Design review of a minibinder against 4-chlorobenzoate--CoA ligase

The binder covered an exposed strand of 4-chlorobenzoate--CoA ligase, together with the loops and helices on either side. Nonpolar side chains made up much of this surface, with arginines at one end.

Target sequence: MNVSPDAVEHVLADVDGVAEACVVGLPDDEWGQSVTAVLVLRPGATAPTLATVRAAVAGRLGAPSAPRGVVVVGSLPLRGPGKPDRSAVAVLARDLLAH

Starting binder, 66 residues: MKRPPTLVLKVKDEEIEEKFLEYAVKNATAFIISEDGDLVKVIFIFPPDGEEERKKAEEYLRKLLE

The binder's second strand ran along the target's strand, with backbone hydrogen bonds from binder Phe31, Ile33 and Glu35 to target Val72, Val70 and Arg68, respectively. Its first helix lay against target Leu41 and Thr49. All structures and outcomes here were computed and judged at the modelled interface, and none was measured. Every substitution was in the binder, and each candidate was compared with the working design, meaning the best one up to that point.

Candidate 1. Arg3Pro replaced a loop residue near the binder's N-terminus that had no steady contact with the target. Binding was predicted to be about the same, and the substitution was not kept. Proline made no steady contact either. Elsewhere, binder Ile43 lost touch with target His99, apparently at little cost.

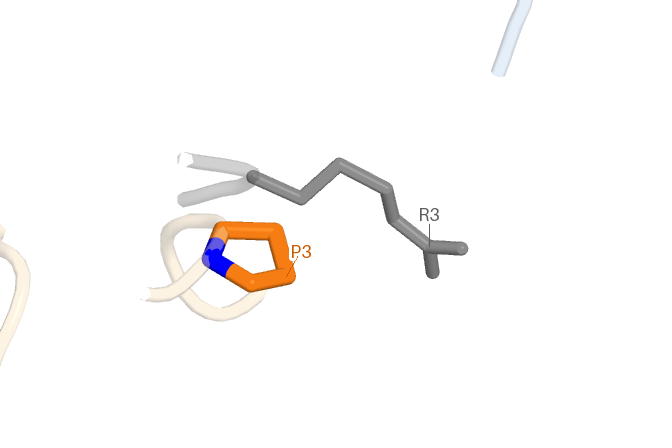
Arg3Pro is shown with the old side chain gray and the new one orange; target residues, blue in these close-ups, are too distant to appear. Each close-up shows one of several predicted models, with close polar atoms joined by dashes; the text goes by what most predictions agree on, which may be fewer bonds.

Candidate 2. Glu22Tyr + Phe31Trp enlarged two residues. Glu22, in the first helix, only grazed target Thr46, while Phe31 rested against target Ala47 and Val72. The pair was predicted to bind worse and was dropped. No reliable pose emerged, so the new contacts were unknown. Tryptophan may have been too bulky for the space beside the paired strands, but Tyr22 could also have been responsible.

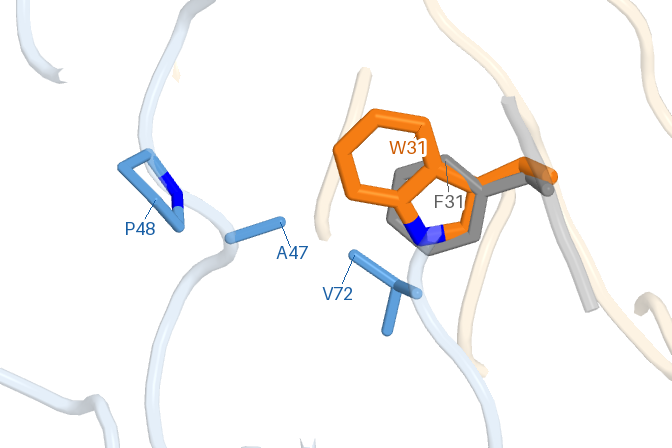
Phe31Trp is shown with target Ala47, Pro48 and Val72.

Candidate 3. Lys56Glu reversed a charge in the binder's second helix, where the lysine had no lasting contact with the target. Predicted binding was essentially unchanged, and Lys56 stayed. The glutamate was also clear of the interface, which probably explained why the charge mattered so little.

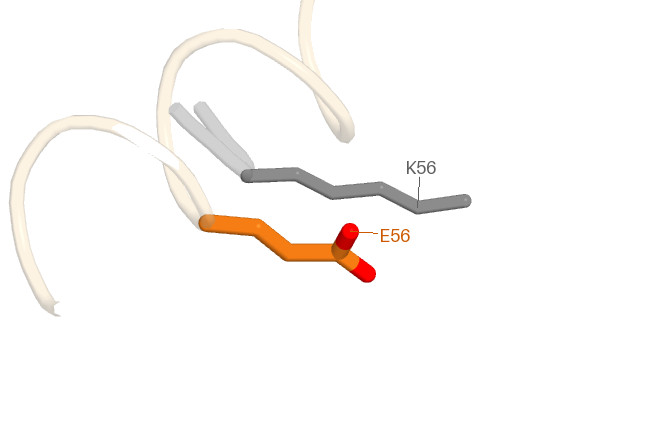
Lys56Glu is shown, with no target residue near enough to draw.

Candidate 4. Glu59Lys made the opposite charge swap about one turn further along that helix, again at a residue without a stable target contact. The candidate was predicted to bind about as well as the working design and was set aside. Lys59 found no partner on the target.

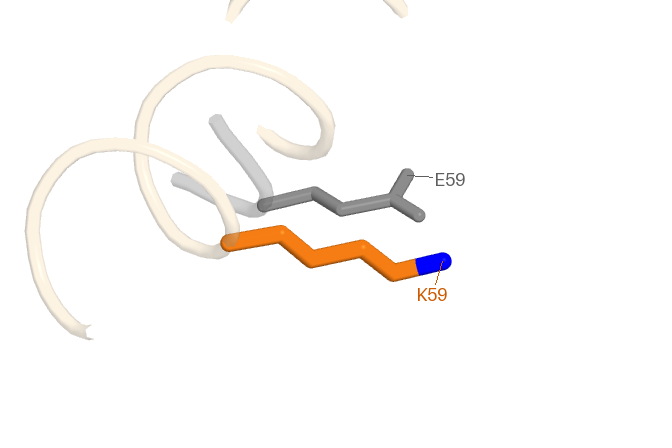
Glu59Lys appears without target residues, as none lies close by.

Candidate 5. Pro5Val changed a residue in the binder's first strand that did not steadily touch the target. It was predicted to bind better and became the working design. Valine made no steady contact either, so the contacts did not explain the gain. Valine favors strands and has the backbone NH that proline lacks, so it may have steadied the binder's own sheet.

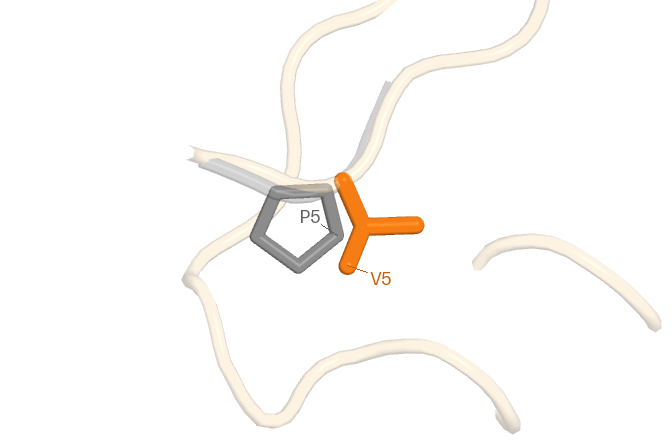
Pro5Val is shown, with the target too far away to include.

Candidate 6. Arg3Pro was tried again, now alongside Val5, with the arginine still making no regular target contact. Predicted binding stayed level, and Arg3 was retained. As before, the proline did not engage the target.

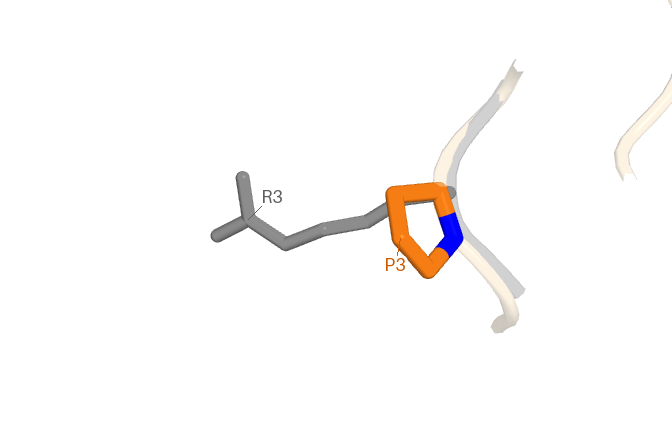
Arg3Pro is shown with no target residue in range.

Candidate 7. Phe31Tyr + Ser34Asp altered two residues of the pairing strand. Phe31 lay against target Ala47 and Val72, and Ser34 brushed target Leu50, Arg68 and Gly69. This candidate was predicted to bind far worse and was discarded. It could not be placed on the target with confidence. A hydroxyl in a nonpolar site or a carboxylate partly shielded from water could each have been costly, and the two effects could not be separated.

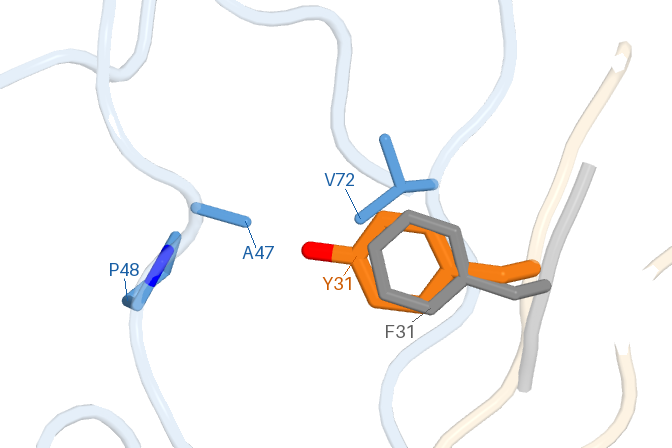
Phe31Tyr is shown beside target Ala47, Pro48 and Val72.

Candidate 8. Thr6Val + Phe31Leu changed a first-strand threonine that touched target His99, along with the phenylalanine that bridged target Ala47 and Val72. The combination was predicted to bind worse and was not carried forward. Val6 still met His99. Leu31 kept both its backbone hydrogen bond and its contact with Val72 but no longer reached Ala47. Binder Ala30 and Ile33 also lost contact with target Val73 and Leu50, respectively. Leucine may have underfilled the site and loosened its neighbors, though Val6 was not tested alone.

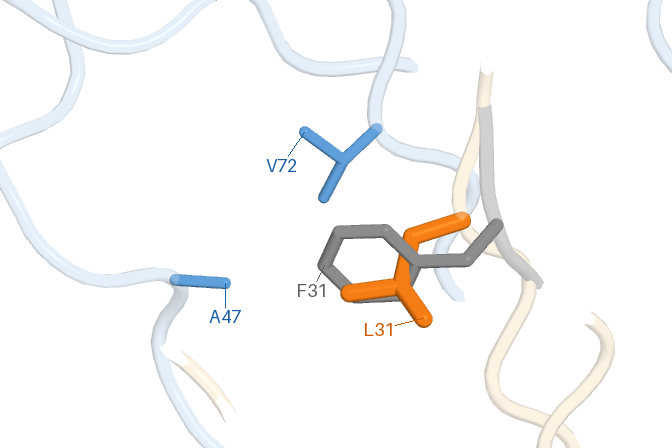
Phe31Leu is shown with target Ala47 and Val72.

Candidate 9. Ile33Phe + Glu35Pro changed two more residues of the pairing strand. Ile33 leaned on target Leu50, and Glu35 formed salt bridges with target Arg54 and Arg68. The prediction showed little change in binding, and neither substitution was adopted. Phe33 kept the backbone hydrogen bond to target Val70, and its ring met both Leu50 and Val70. Pro35 still touched Arg68 but gave up the salt bridges and its backbone hydrogen bond. Added nonpolar contact may have offset those polar losses.

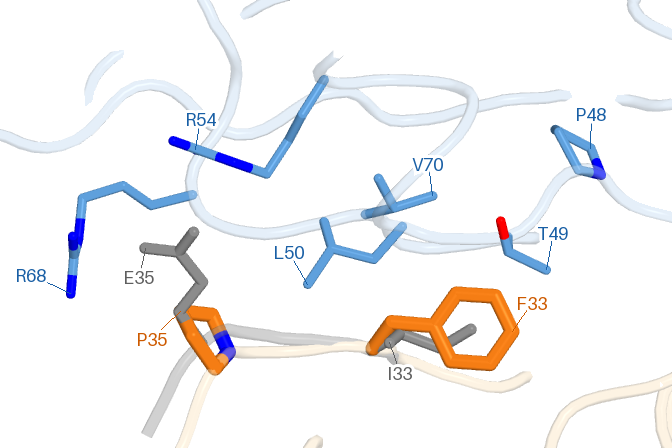
Ile33Phe + Glu35Pro is shown with nearby target residues, including Leu50, Arg54, Arg68 and Val70.

Candidate 10. Ala30Ile enlarged a small residue of the pairing strand that sat against target Val73. This candidate was predicted to bind worse, so alanine remained. Isoleucine kept the Val73 contact and also reached target Leu96, so more contact did not mean a better fit. The branched side chain may have crowded a spot where the two backbones needed to lie close together.

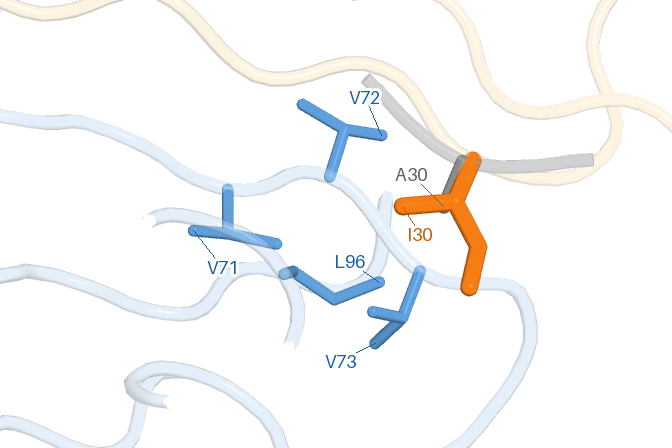
Ala30Ile is shown among target Val71, Val72, Val73 and Leu96.

Candidate 11. Glu14Lys + Ser34Asn combined a charge reversal in the first helix, where Glu14 had no steady target contact, with a change to the serine that skimmed target Leu50, Arg68 and Gly69. The pair was predicted to bind far better and became the working design. Lys14 now lay against target Thr49, as did binder Glu17 and Glu18, and Glu17 hydrogen-bonded to the backbone of target Leu50. Asn34 made only glancing contacts, now extending to target Val70 and Leu97. Binder Val25 left target Leu41 and Ala47, and binder Ile33 left Leu50. The helix seemed to have settled toward Thr49, perhaps because lysine eased repulsion among its glutamates, but neither substitution was tested alone.

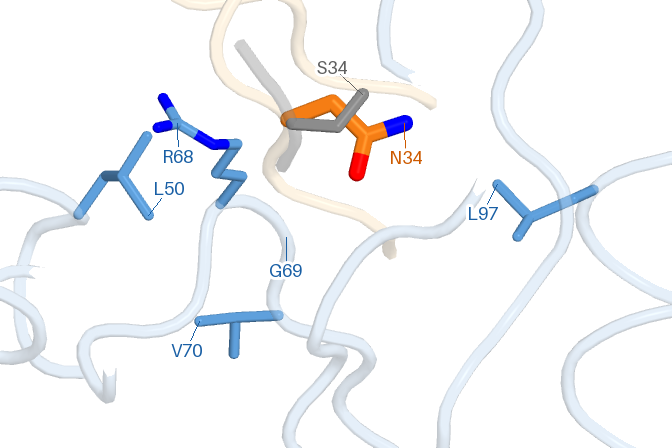
Ser34Asn is shown with target Leu50, Arg68, Gly69, Val70 and Leu97.

Candidate 12. Asn34Ser + Leu39Phe restored serine in place of the lightly touching asparagine and changed a third-strand leucine that had no steady target contact. Predicted binding barely moved, and the working design stood. Ser34 again grazed target Leu50, Arg68 and Gly69, while Phe39 stayed off the interface. Binder Glu35 shifted toward target Leu50 and Arg54, forming a salt bridge with the latter and lying less closely against Arg68. The result suggested that Lys14 mattered more than Asn34 in the preceding gain, unless Phe39 masked a loss.

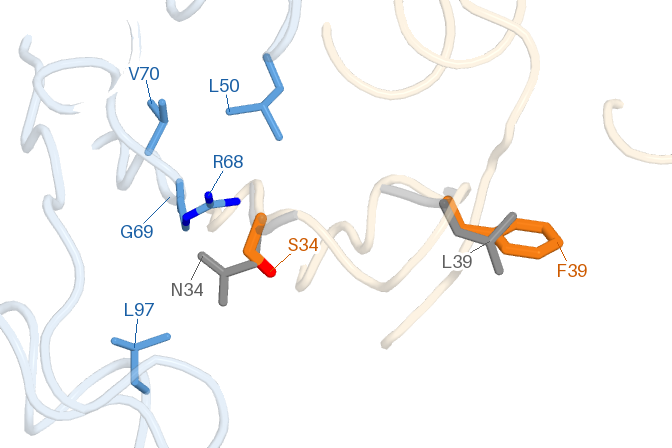
Asn34Ser + Leu39Phe is shown with target Leu50, Arg68, Gly69, Val70 and Leu97.

Candidate 13. Glu17Val + Glu35Asp replaced two interface glutamates. Glu17 touched target Thr49 and hydrogen-bonded to the Leu50 backbone, while Glu35 held target Arg68 through a salt bridge and a backbone hydrogen bond. The candidate was predicted to bind much worse and was rejected. No dependable pose was found. Valine could not supply a side-chain hydrogen bond and aspartate had less reach, so both anchors may have weakened.

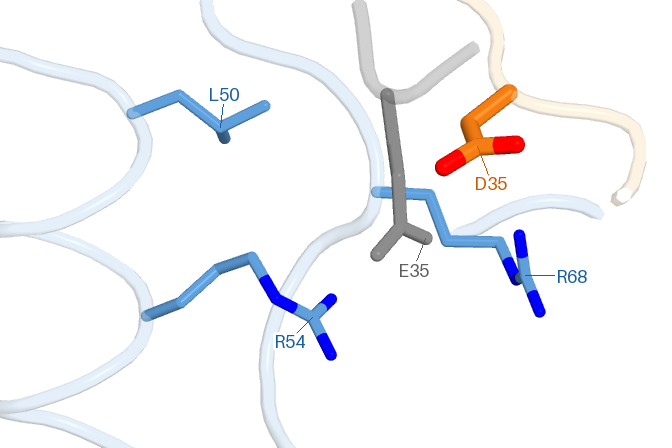
Glu35Asp is shown near target Leu50, Arg54 and Arg68.

Candidate 14. Arg3Asn + Ile33Gln changed the loop arginine, which by now touched target His99, and the isoleucine that lay on target Val70 and hydrogen-bonded to its backbone. Binding was predicted to be far worse, and both were dropped. The pose was too uncertain to assign contacts. A polar amide in the nonpolar middle of the interface was the likelier cause, since Arg3 had tolerated proline, though only in earlier designs where it lacked the His99 contact.

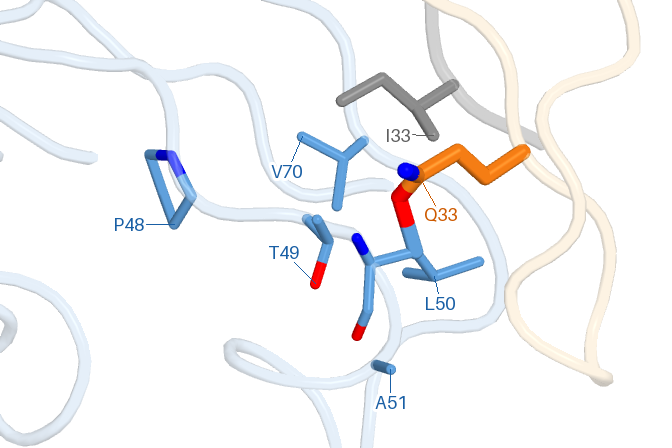
Ile33Gln is shown with target Pro48, Thr49, Leu50, Ala51 and Val70.

Candidate 15. Glu35Asp, this time alone, shortened the side chain that lay along target Arg68 and formed a salt bridge with it. The candidate was predicted to bind far worse, and Glu35 stayed. Asp35 kept only the backbone hydrogen bond. Binder Lys14 and Glu17 also lost their hold on the target's Thr49 and Leu50 region, while binder Val25 and Ile33 regained target Leu41 and Leu50, respectively. Keeping the charge was not enough: aspartate was probably too short to engage the arginine, and the binder seemed to slip back toward its earlier position. Proline had lacked the salt bridge too, but it still touched Arg68 and came with Phe33 in an earlier design.

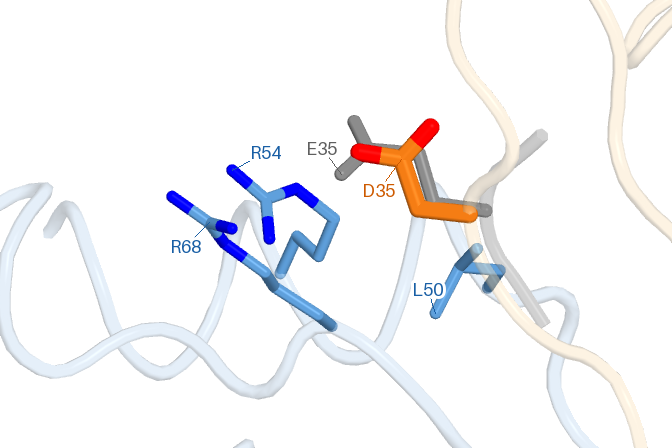
Glu35Asp is shown with target Leu50, Arg54 and Arg68.

Candidate 16. Lys56Glu was repeated on the current working design, where the lysine still had no steady target contact. It made no appreciable difference to predicted binding and was left out. Glu56 likewise stayed clear of the target.

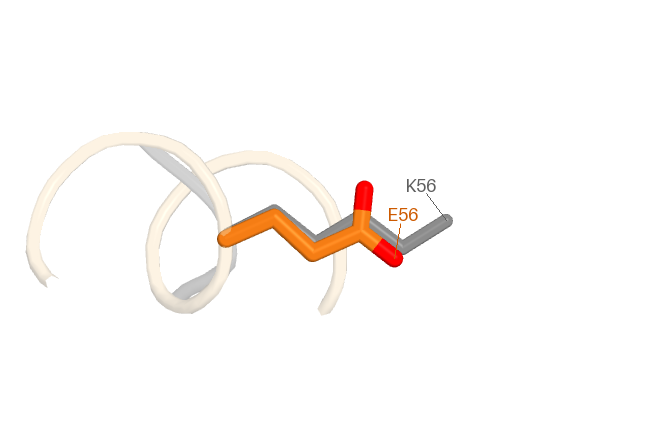
Lys56Glu is shown, with no target residue close enough to appear.

Candidate 17. Leu21Lys + Glu35Arg introduced two positive charges. Leu21, in the first helix, sat against target Ala47 and Thr49, and Glu35 paired with target Arg68. The combination was predicted to bind far worse and was not kept. It gave no trustworthy pose. Arg35 would probably have been repelled by target Arg54 and Arg68, and Lys21 would have put a charge at a largely nonpolar contact. Either could have caused the loss.

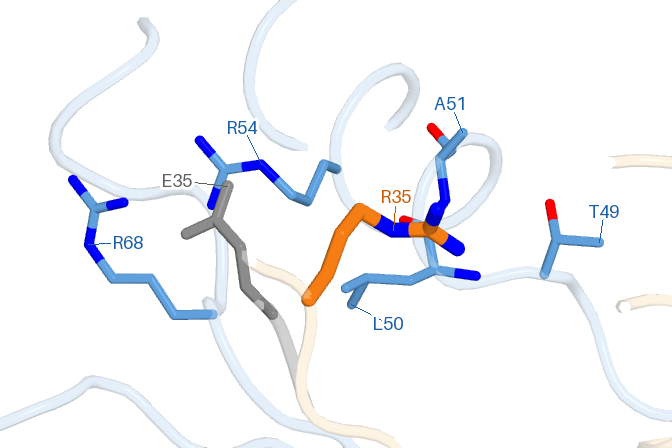
Glu35Arg is shown with the variant laid onto the earlier design's pose, near target residues including Leu50, Arg54 and Arg68.

The best design was candidate 11, which carried Pro5Val + Glu14Lys + Ser34Asn. It was predicted to bind far better than the starting binder, and its interface was modelled with confidence.

Final sequence: MKRPVTLVLKVKDKEIEEKFLEYAVKNATAFIINEDGDLVKVIFIFPPDGEEERKKAEEYLRKLLE

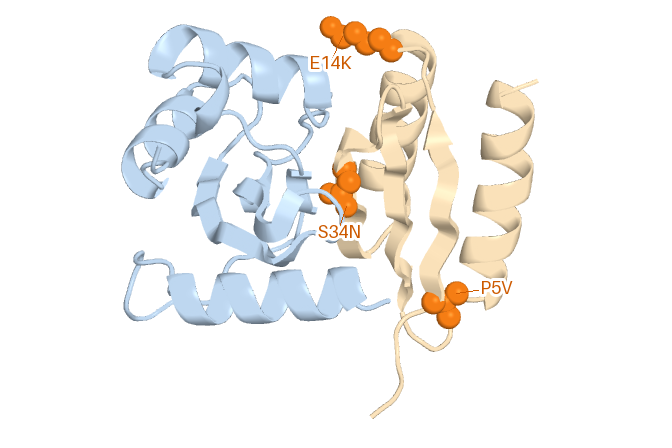
The final complex is shown with the target pale blue, the binder pale orange and the side chains that differ from the start as orange spheres.

The predictions favored a binder that paired a strand with target Arg68, Val70 and Val72 and lined that strand with closely fitting side chains. Binder position 30 did better with alanine than isoleucine against target Val73. Position 31 suited phenylalanine, spanning target Ala47 and Val72, and candidates carrying tryptophan, tyrosine or leucine there all fell behind, though each had a second substitution. Position 33 appeared to need a nonpolar side chain, while position 34 accepted serine or asparagine. Binder Ile32 covered target Val71, Leu96 and Leu97, and binder Ile45 also met Leu96, but neither was varied.

Around that core, the predictions favored a full-length glutamate at binder position 35, facing the target's arginines. They also favored a first helix seated on target Thr49 through Lys14, Glu17, Glu18 and the nonpolar Leu21, with Glu17 hydrogen-bonded to the target's Leu50 backbone. Valine was preferred to proline at position 5, while charge swaps at 56 and 59 offered nothing. The clearest things to avoid were aspartate at 35 and isoleucine at 30. On the weaker evidence of paired substitutions, the predictions also disfavored valine at 17, lysine at 21, glutamine at 33, aspartate at 34 and arginine at 35.